# Minibinder mutations at the surface of an aminoglycoside acetyltransferase

The target was aminoglycoside N(3)-acetyltransferase from Pseudoalteromonas.

Target sequence: MLARLKSSSIYAHLRQIKYRRQRQALNAQPKTTLAQIRAVLLDDLQIAQGDALLVHCGFGFLHADFTPQQLLELLKQIVGPTGTLAMPFYPPGLSQDWLKAGRIFDSAHVRCGTGVLAQTLADDEHSHISIHPIKAVAAWGQHSRLITAHHQRSQTPYDAHSPYYLLAQLEHSKSIGLGVRNCSMVHCAEDLYEQDLGYLYGDKSFAATVIHEGKQHRVTTFVHDIREPLMESSTFFDLHCPQLVTLSQRLVSPCYAIDNSKLLPQCQQLFAQNISRKKS

Starting binder sequence: EDLDPDDYHDPDFDFGDDDFDFNSGLDGPSGHAKKILKQLKSDIRDAIVKYKKENNLNKSQTKDVIELAKVIFPSKKVKKFLSDLEKELTS

Backbone model:
């Protein structure tokens, strides 16, 4: 089964080969400047003051001449004092392996697997990190405390108590990708609206310890146990609702935005028609 | 700055969701693109052959690894190469 192979050495090796070749191709291109990424955000993706952003960033794929800290400060400037930033902040590796190993998620000391920009945000003095052992969110800005306050209550990681759902309820809420087309909001749509979660989750929940601001929390959660290949979120959107996605073509690497207030209802309608990320 | 900026690599986060696909750039007419594609195919072959030998994979297991590789490398040219490799390794 392909999902079982994702913990194998062959998967890791093939991924390393892919990344090495992607980096090789990028190194032949001029570096992306801060002015260019600013134009992506403002002109192409139409990010504005007050926006609430779920940000996915593959910083290495940007081939940047700027630092992750400079990108974070740019995002803060663009959304402004009434805006909100959120980024997935997961431990590295497969969540089942993390939980089965009995590992403790210490939000102050973990090095995330979700990219250096998410780590930069989590290290920010004014960020808030949700209490979750495998699918935590680092957040900054006006609603950062609100959206991160209830994640320990979630049964599935992206349900109605999650930062994903709470972010999506804010005005001007958008999912964006910088250098990647990953979209974790699709998991929120699945947790809320999919008719049968059996292809995503196993039958068992796990208890795990989270250290948050020096205090221990025991959190129980279901975990993805994906046994069959799924469509990438980008393929799913391109196939079934391409008008949902605003793509920038300014950079070699893709950058996108999706309005979360349209994403969630669109996915709900598709799931009601038995249209999902399952490969047929 | 101590983090590897290329280490954007979470199987649970991105299961079924892949990073963007540079394979379209590998299909370009330049000699550089052709060199990268040739090396990519060689690296994929070497990895799969080594893994098959070290783990004594049967035909079914070998086909599973080839299918995994097609997910990781979705371009038409690499998929054709992988199909040819599957036939070679399971003949």
């Amino acid at each position: 089964m392909l999902a079982r192979l994702k913990s194998s050495s062959i998967y890791a090796h093939l991924r390393q080969i892919k990344y090495r070749r992607q980096r090789q191709a990028l190194n032949a291109q001029p570096k992306t400047t801060l002015a260019q990424i600013r134009a992506v955000l403002l002109d192409d993706l139409q990010i504005a003051q007050g926006d609430a952003l779920l940000v996915h960033c593959g910083f290495g794929f940007l081939h940047a001449d700027f630092t992750p800290q400079q990108l974070l400060e740019l995002l803060k400037q663009i959304v402004g004092p009434t805006g909100t930033l959120a980024m997935p902040f997961y431990p590295p590796g497969l969540s089942q392996d993390w939980l089965k190993a009995g590992r403790i998620f210490d939000s102050a000391h973990v090095r995330c697997g979700t990219g250096v920009l998410a780590q930069t945000l989590a290290d920010d003095e004014h960020s808030h990190i949700s209490i979750h052992p495998i699918k935590a969110v680092a957040a900054w800005g006006q609603h950062s405390r609100l959206i991160t306050a209830h994640h320990q209550r979630s049964q599935t990681p992206y349900d109605a108590h999650s930062p994903y759902y709470l972010l999506a309820q804010l005005e001007h809420s958008k999912s964006i990708g910088l250098g990647v087309r990953n979209c974790s909001m699709v998991h929120c749509a699945e947790d809320l609206y999919e008719q049968d979660l059996g292809y995503l989750y196993g039958d068992k929940s796990f208890a795990a310890t989270v250290i948050h601001e020096g205090k221990q929390h025991r959190v129980t959660t279901f975990v993805h146990d994906i046994r069959e290949p799924l469509m990438e979120s980008s393929t799913f959107f391109d196939l079934h609702c391409p008008q949902l996605v605003t793509l920038s073509q300014r950079l070699v690497s893709p950058c996108y935005a999706i309005d979360n207030s349209k994403l969630l209802p669109q996915c709900q309608q598709l799931f009601a028609q038995n249209i999902s990320r399952k490969k047929s | 700055e101590d983090l590897d900026p290329d280490d954007y690599h979470d199987p649970d986060f991105d299961f079924g969701d892949d990073d963007f696909d540079f394979n379209s750039g590998l299909d370009g007419p330049s000699g550089h693109a052709k060199k990268i594609l040739k090396q990519l195919k060689s690296d994929i072959r070497d990895a799969i052959v080594k893994y098959k030998k070290e783990n004594n994979l049967n035909k079914s297991q070998t086909k599973d690894v080839i299918e995994l590789a097609k997910v990781i490398f979705p371009s038409k040219k690499v998929k054709k190469f992988l199909s040819d490799l599957e036939k070679e390794l399971t003949s």

Every structure and binding effect described here was computed, not measured.

## Helix 1 and the acidic loop

The first candidate carried F22Y, in binder helix 1, where the phenylalanine lay against target Q22, L26 and F61. Predicted binding was about level with the starting design, which remained the reference. The binder shifted, leaving the tyrosine only grazing target V252, while binder F15 reached target P229. Contact seems to have been redistributed without net gain.

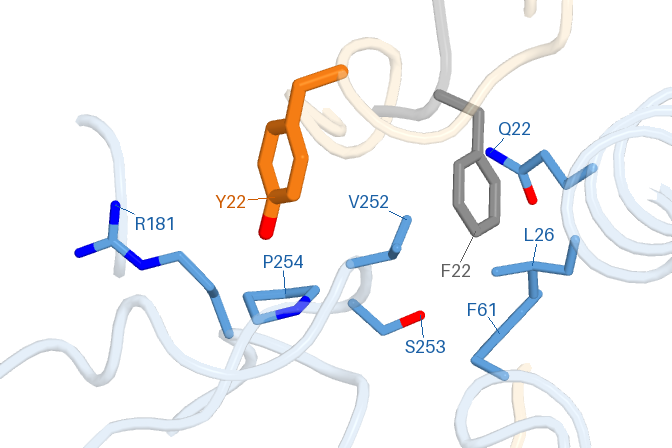
F22Y, with the old side chain in gray, the new one in orange, and target residues including Q22, L26, F61 and V252 in blue. Throughout, dashed lines are the polar contacts of just the one model drawn; a bond that most other predictions lack is treated as absent in the text.

D12L+I36V changed a loop aspartate that touched target L94 and hydrogen-bonded to S95, and a helix 2 isoleucine resting on target R21, Q24 and A25. In the model, this variant probably bound about as strongly as the reference. The binder resettled with the leucine on target F61 and the shorter valine still on Q24 and A25. New nonpolar contact may have offset the lost hydrogen bonds.

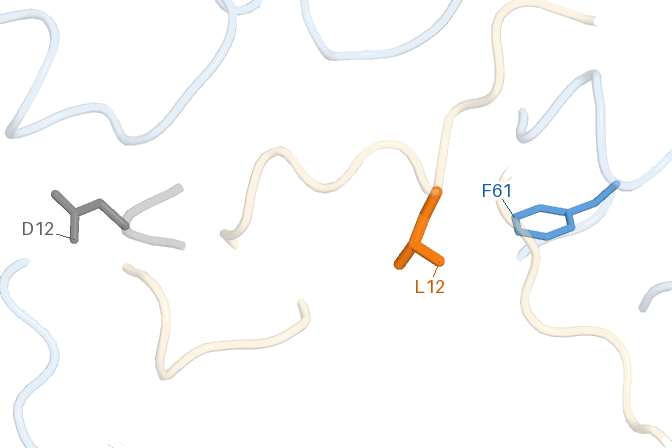
D12L beside target F61, with the old binder superimposed on the new pose.

D14L+D18E altered two loop aspartates: D14 skimmed target K6, and D18 formed salt bridges with target R15 and K18. With both mutations, the complex was expected to be about as stable as before. The leucine found no real partner, and in the altered pose the glutamate sat near the like charge of target E232. A new hydrogen bond from binder Q39 to target R21 perhaps helped compensate.

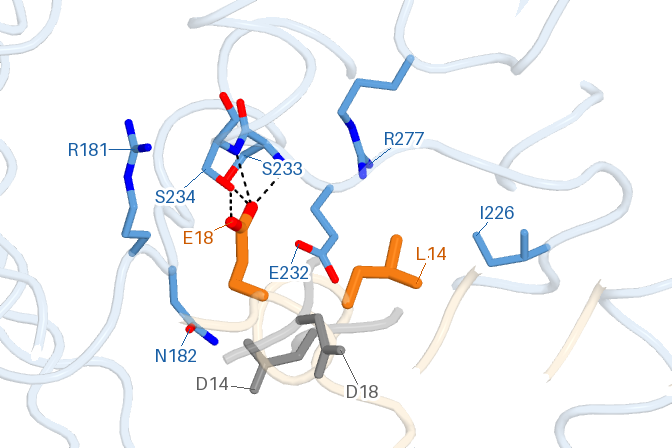
D14L+D18E, with target residues including R181, I226, E232 and R277.

F13E put an acid in place of a loop phenylalanine that leaned on target T114. The computed verdict was strongly stabilizing, and this candidate became the reference. The glutamate hydrogen-bonded to target H187 and formed a salt bridge with R277. The binder also moved, pairing its P5 backbone with target V116 and its D4 with target R23. A carboxylate suits a histidine and arginine site, and probably anchored the loop as the ring could not.

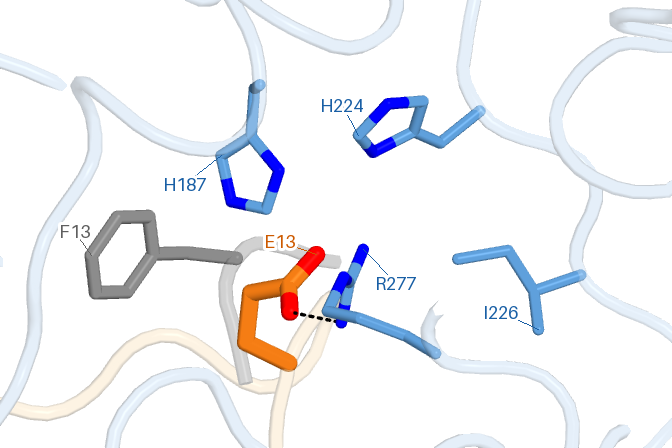
F13E among target H187, H224, I226 and R277, with the old binder superimposed on the new pose.

## The loop near target Y19 and R23

In D7Q+P11Y, the original aspartate touched target Y19 and paired with R23, while the proline lay against target Y11, G93 and L94, its backbone bonded to K6. Carrying both mutations, the binder made a predicted interaction that roughly matched the reference. The glutamine stayed by target Y19 and traded the salt bridge for a hydrogen bond to Q16, apparently an even exchange. The tyrosine simply kept the proline's partners.

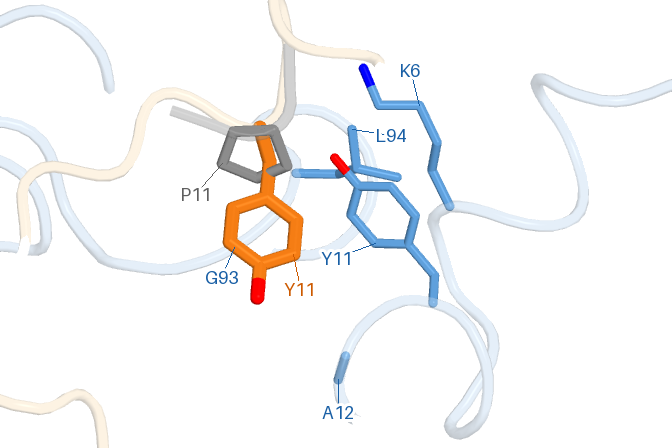
P11Y, with target K6, Y11, A12, G93 and L94.

D7F+D19G replaced that same aspartate and another in the loop that had no consistent partner. With these in place, the modelled binder plausibly bound better, and it became the reference. The ring spanned target Y19, R23, G60 and F61, while the glycine lightly brushed target G179 to R181 and P254. Reaching the G60 and F61 patch may have helped, as may a more flexible, less charged loop, but neither mutation was tested alone.

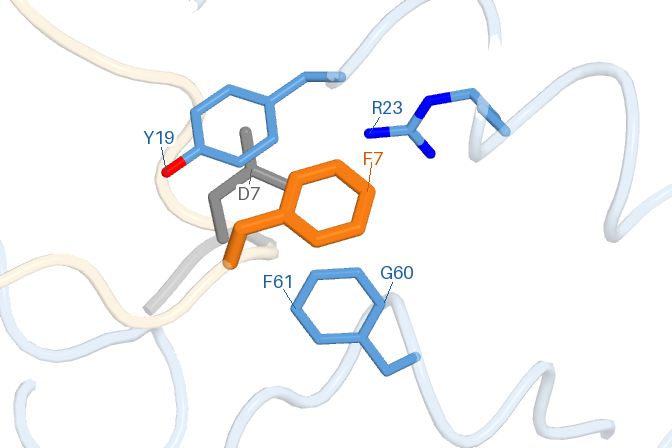
D7F, with target Y19, R23, G60 and F61.

## The edge of helix 2

I48W enlarged a helix 2 residue that only just reached target I10. The prediction showed essentially no change from the reference. Tryptophan made the same marginal contact, which suggests that extra bulk here had little target surface to cover.

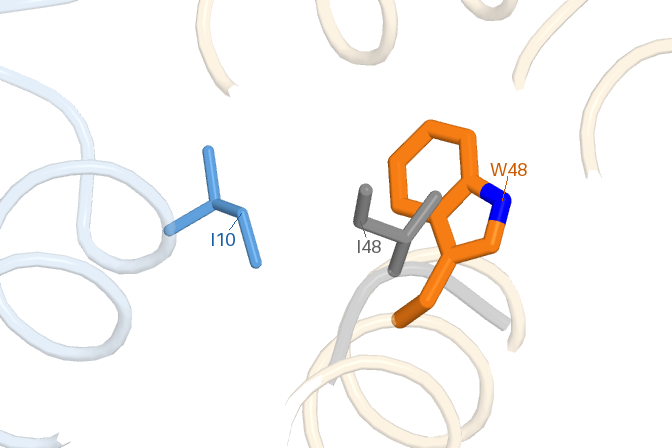
I48W beside target I10.

## The loop's backbone and polar contacts

D14N removed a negative charge close to target E232, at a residue whose backbone bonded to target K6. By the calculation, this variant probably bound about as tightly as the reference. The asparagine kept the backbone bond and added a hydrogen bond to target E232. Relieving a repulsion looks attractive, and the contacts do not explain why it brought no benefit.

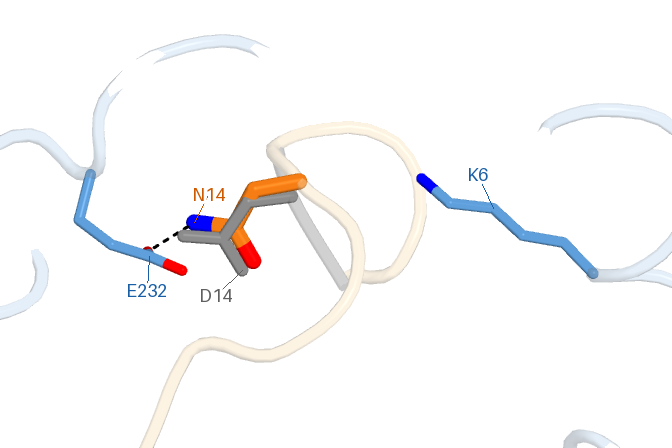
D14N, with target K6 and E232.

E1D+P5V changed the binder's first residue, loosely associated with target A12 and Q16, and the proline whose backbone paired with target V116. Given these mutations, the complex was predicted to stay about as stable. The aspartate had no lasting contact, and the valine preserved the pairing, presumably because a main-chain bond did not require the proline ring.

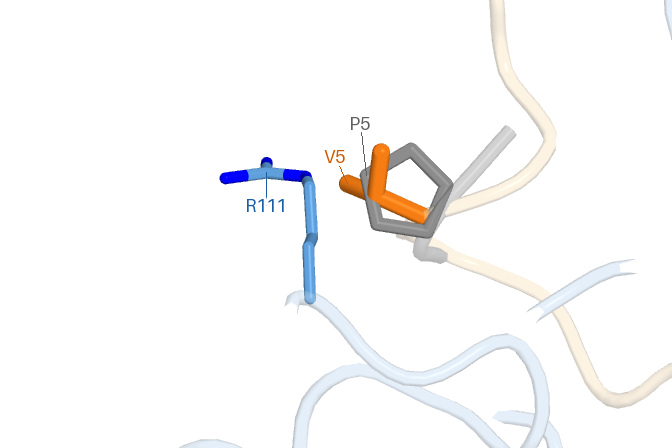
P5V beside target R111.

F7N+G25F removed the ring lying across target Y19, R23, G60 and F61, and added one at a helix 1 glycine with no regular contact. The pair was computed to stabilize binding and became the reference. The asparagine hydrogen-bonded to the backbone of target F59, G60 and F61, while the neighboring binder D6 and Y8 gained backbone pairings with target V116 and C57, respectively. The new phenylalanine covered target A25. A short, neutral amide may fit this stretch of backbone better than aspartate, glutamine or phenylalanine, although its contribution cannot be separated from that of G25F.

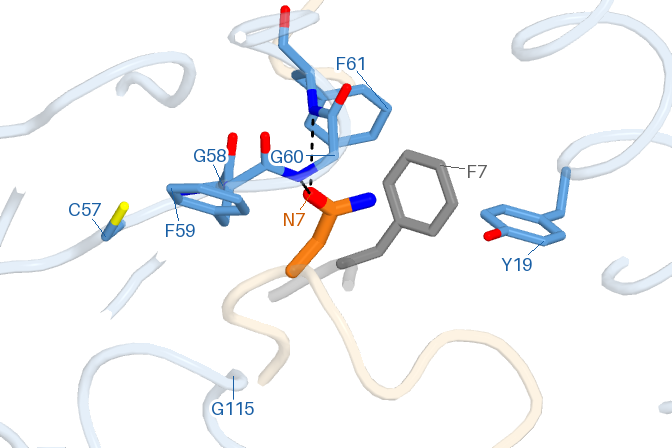
F7N, with target Y19, C57 through F61, and G115.

D10Q+I36L changed a loop aspartate that sat against target Y90 and formed a salt bridge with K135, along with the isoleucine on target Q24 and A25. Carrying these, the binder formed a far weaker predicted interaction than the reference. The glutamine scarcely reached target G113, the binder moved, and its P5 and D6 lost their backbone pairings. The leucine retained its helical contacts and added target R21, so the missing salt bridge is the likelier cause.

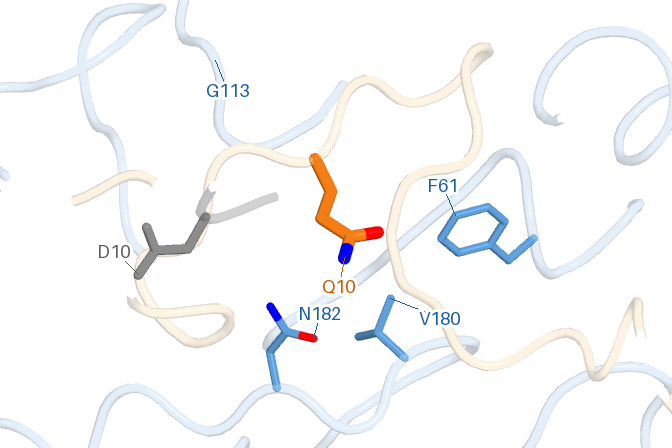
D10Q with target F61, G113, V180 and N182, the old binder superimposed on the new pose.

D10M+F20Q replaced the same aspartate and a loop phenylalanine nestled among target A25, L26, F61 and V252. With this pair in place, the modelled binder plausibly bound far worse. The methionine moved to target G58 and G113 through G115, the glutamine made only a backbone bond to target S253, and binder P5 and D6 again came unpaired. This fits a need for charge at position 10, though taking a ring from a hydrophobic patch could also have been costly.

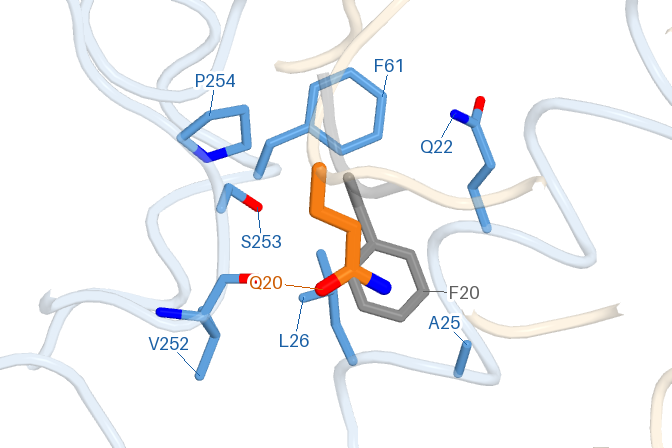
F20Q, with target residues including A25, L26, F61, V252 and S253.

D6T+D12N neutralized two other loop acids. The D6 backbone paired with target F59 and V116, while D12 hydrogen-bonded to target S95, touched H224 and formed a salt bridge with K135. The prediction was a large regression from the reference. Neither new residue held a contact, and binder N7 lost its bonds to target F59 and G60. Either the lost charge or a branched threonine distorting the backbone could be responsible. D12L had been tolerated, but in an earlier pose without that salt bridge.

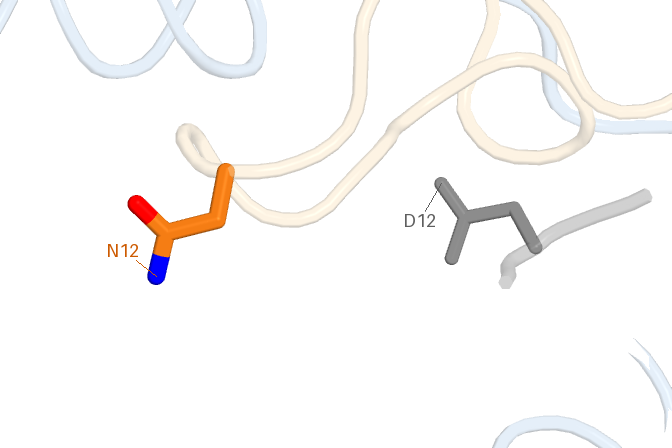
D12N, with the old binder superimposed on the new pose and no target residue near enough to draw.

L3W+P11S changed a leucine that grazed target R15 and the proline that touched target G93 and bonded through its backbone to K6. According to the model, this variant probably bound much less strongly. The tryptophan settled on target P92 and G113, and the serine kept the proline's contacts, but binder D6 lost its bond to target V116 and binder N7 its bond to target F59. The large ring may have pulled the loop out of register, or serine may have loosened it, though P11Y had shown that proline was not always required.

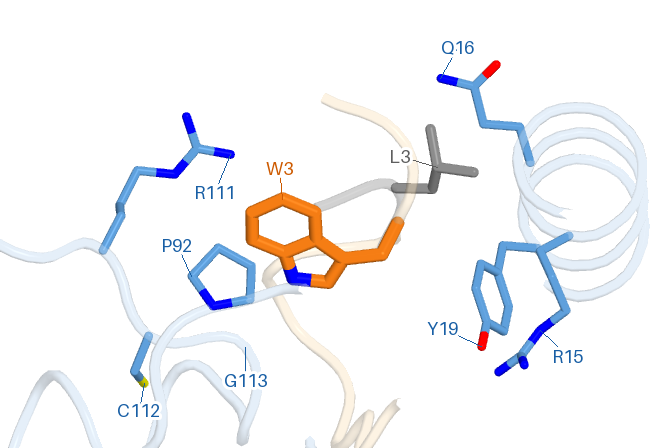
L3W, with target residues including R15, Y19, P92 and G113.

## The face against the target's N-terminal helices

A69W replaced a helix 3 alanine in slight contact with target L14. With this mutation, the complex was expected to be less stable. The tryptophan reached target I10, L14 and I17, but binder I44 lost target L14, binder F22 lost target K18, and binder D18 lost its hydrogen bond to target Q22. The bulky ring probably wedged apart surfaces that already fitted.

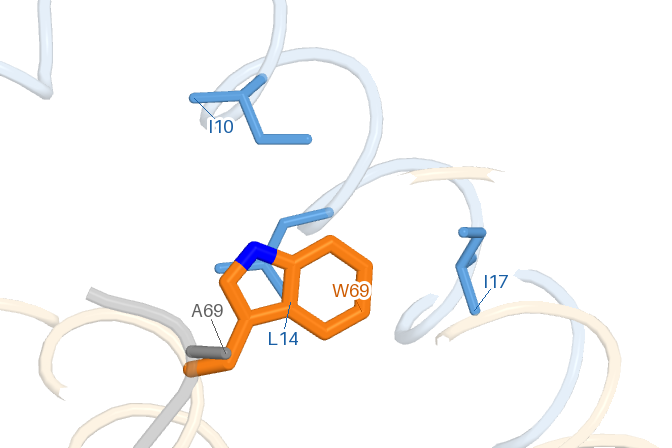
A69W, with target I10, L14 and I17.

F22L+F73L trimmed two aromatics: F22 lay along target K18, R21, Q22 and A25, and F73, just beyond helix 3, met target L14 and K18. The computed effect on binding was roughly neutral, and the reference stood. Binder L22 kept target R21 and Q22, and binder L73 kept target K18. Binder L68 picked up target L14, perhaps making up for the smaller side chains.

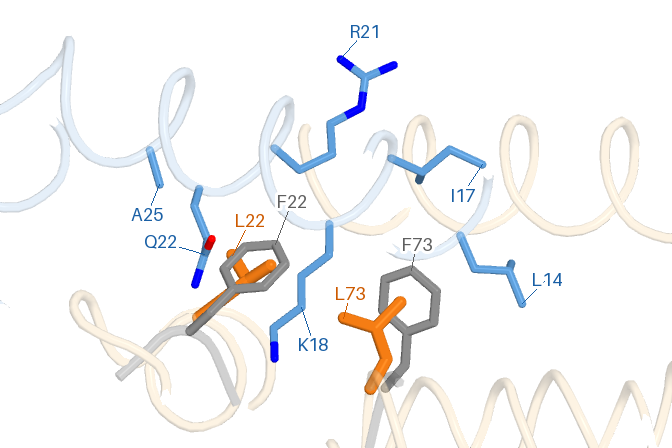
F22L+F73L, with target L14, I17, K18, R21, Q22 and A25.

## The whole interface

The best design was the reference established by F7N+G25F. It differed from the start by D7N+F13E+D19G+G25F and was predicted to bind far better, with a confidently modelled interface.

Its sequence: EDLDPDNYHDPDEDFGDDGFDFNSFLDGPSGHAKKILKQLKSDIRDAIVKYKKENNLNKSQTKDVIELAKVIFPSKKVKKFLSDLEKELTS

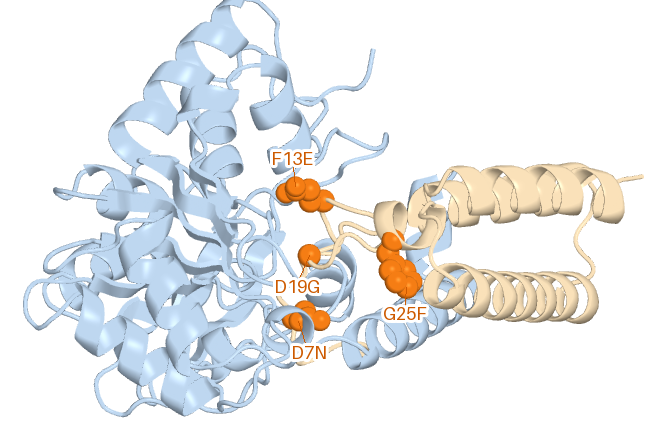
The whole complex, with the target in pale blue, the binder in pale orange, and side chains that differ from the start as orange spheres.

The predictions favored a binder whose N-terminal loop placed acids against particular basic sites. The clearest case was glutamate at binder position 13, facing target H187 and R277. Paired mutations also supported aspartates at 10 and 12 for target K135, and asparagine at 7 for the backbone of target F59 to F61, flanked by main-chain bonds from binder positions 5, 6 and 8. Binder G19 and F25 accompanied gains, though neither was isolated.

Beyond that stretch, the favored binder kept F20 in the hydrophobic patch around target L26 and F61, and D43 paired with target R20 and R21, a contact that was never varied. Nonpolar side chains at binder positions 22, 36 and 73 lined the target's helices and tolerated some trimming. The predictions argued against neutralizing the acids near target K135, crowding binder position 69 with a large ring, or making loop changes that unseat the hydrogen bonds of binder positions 5 to 7.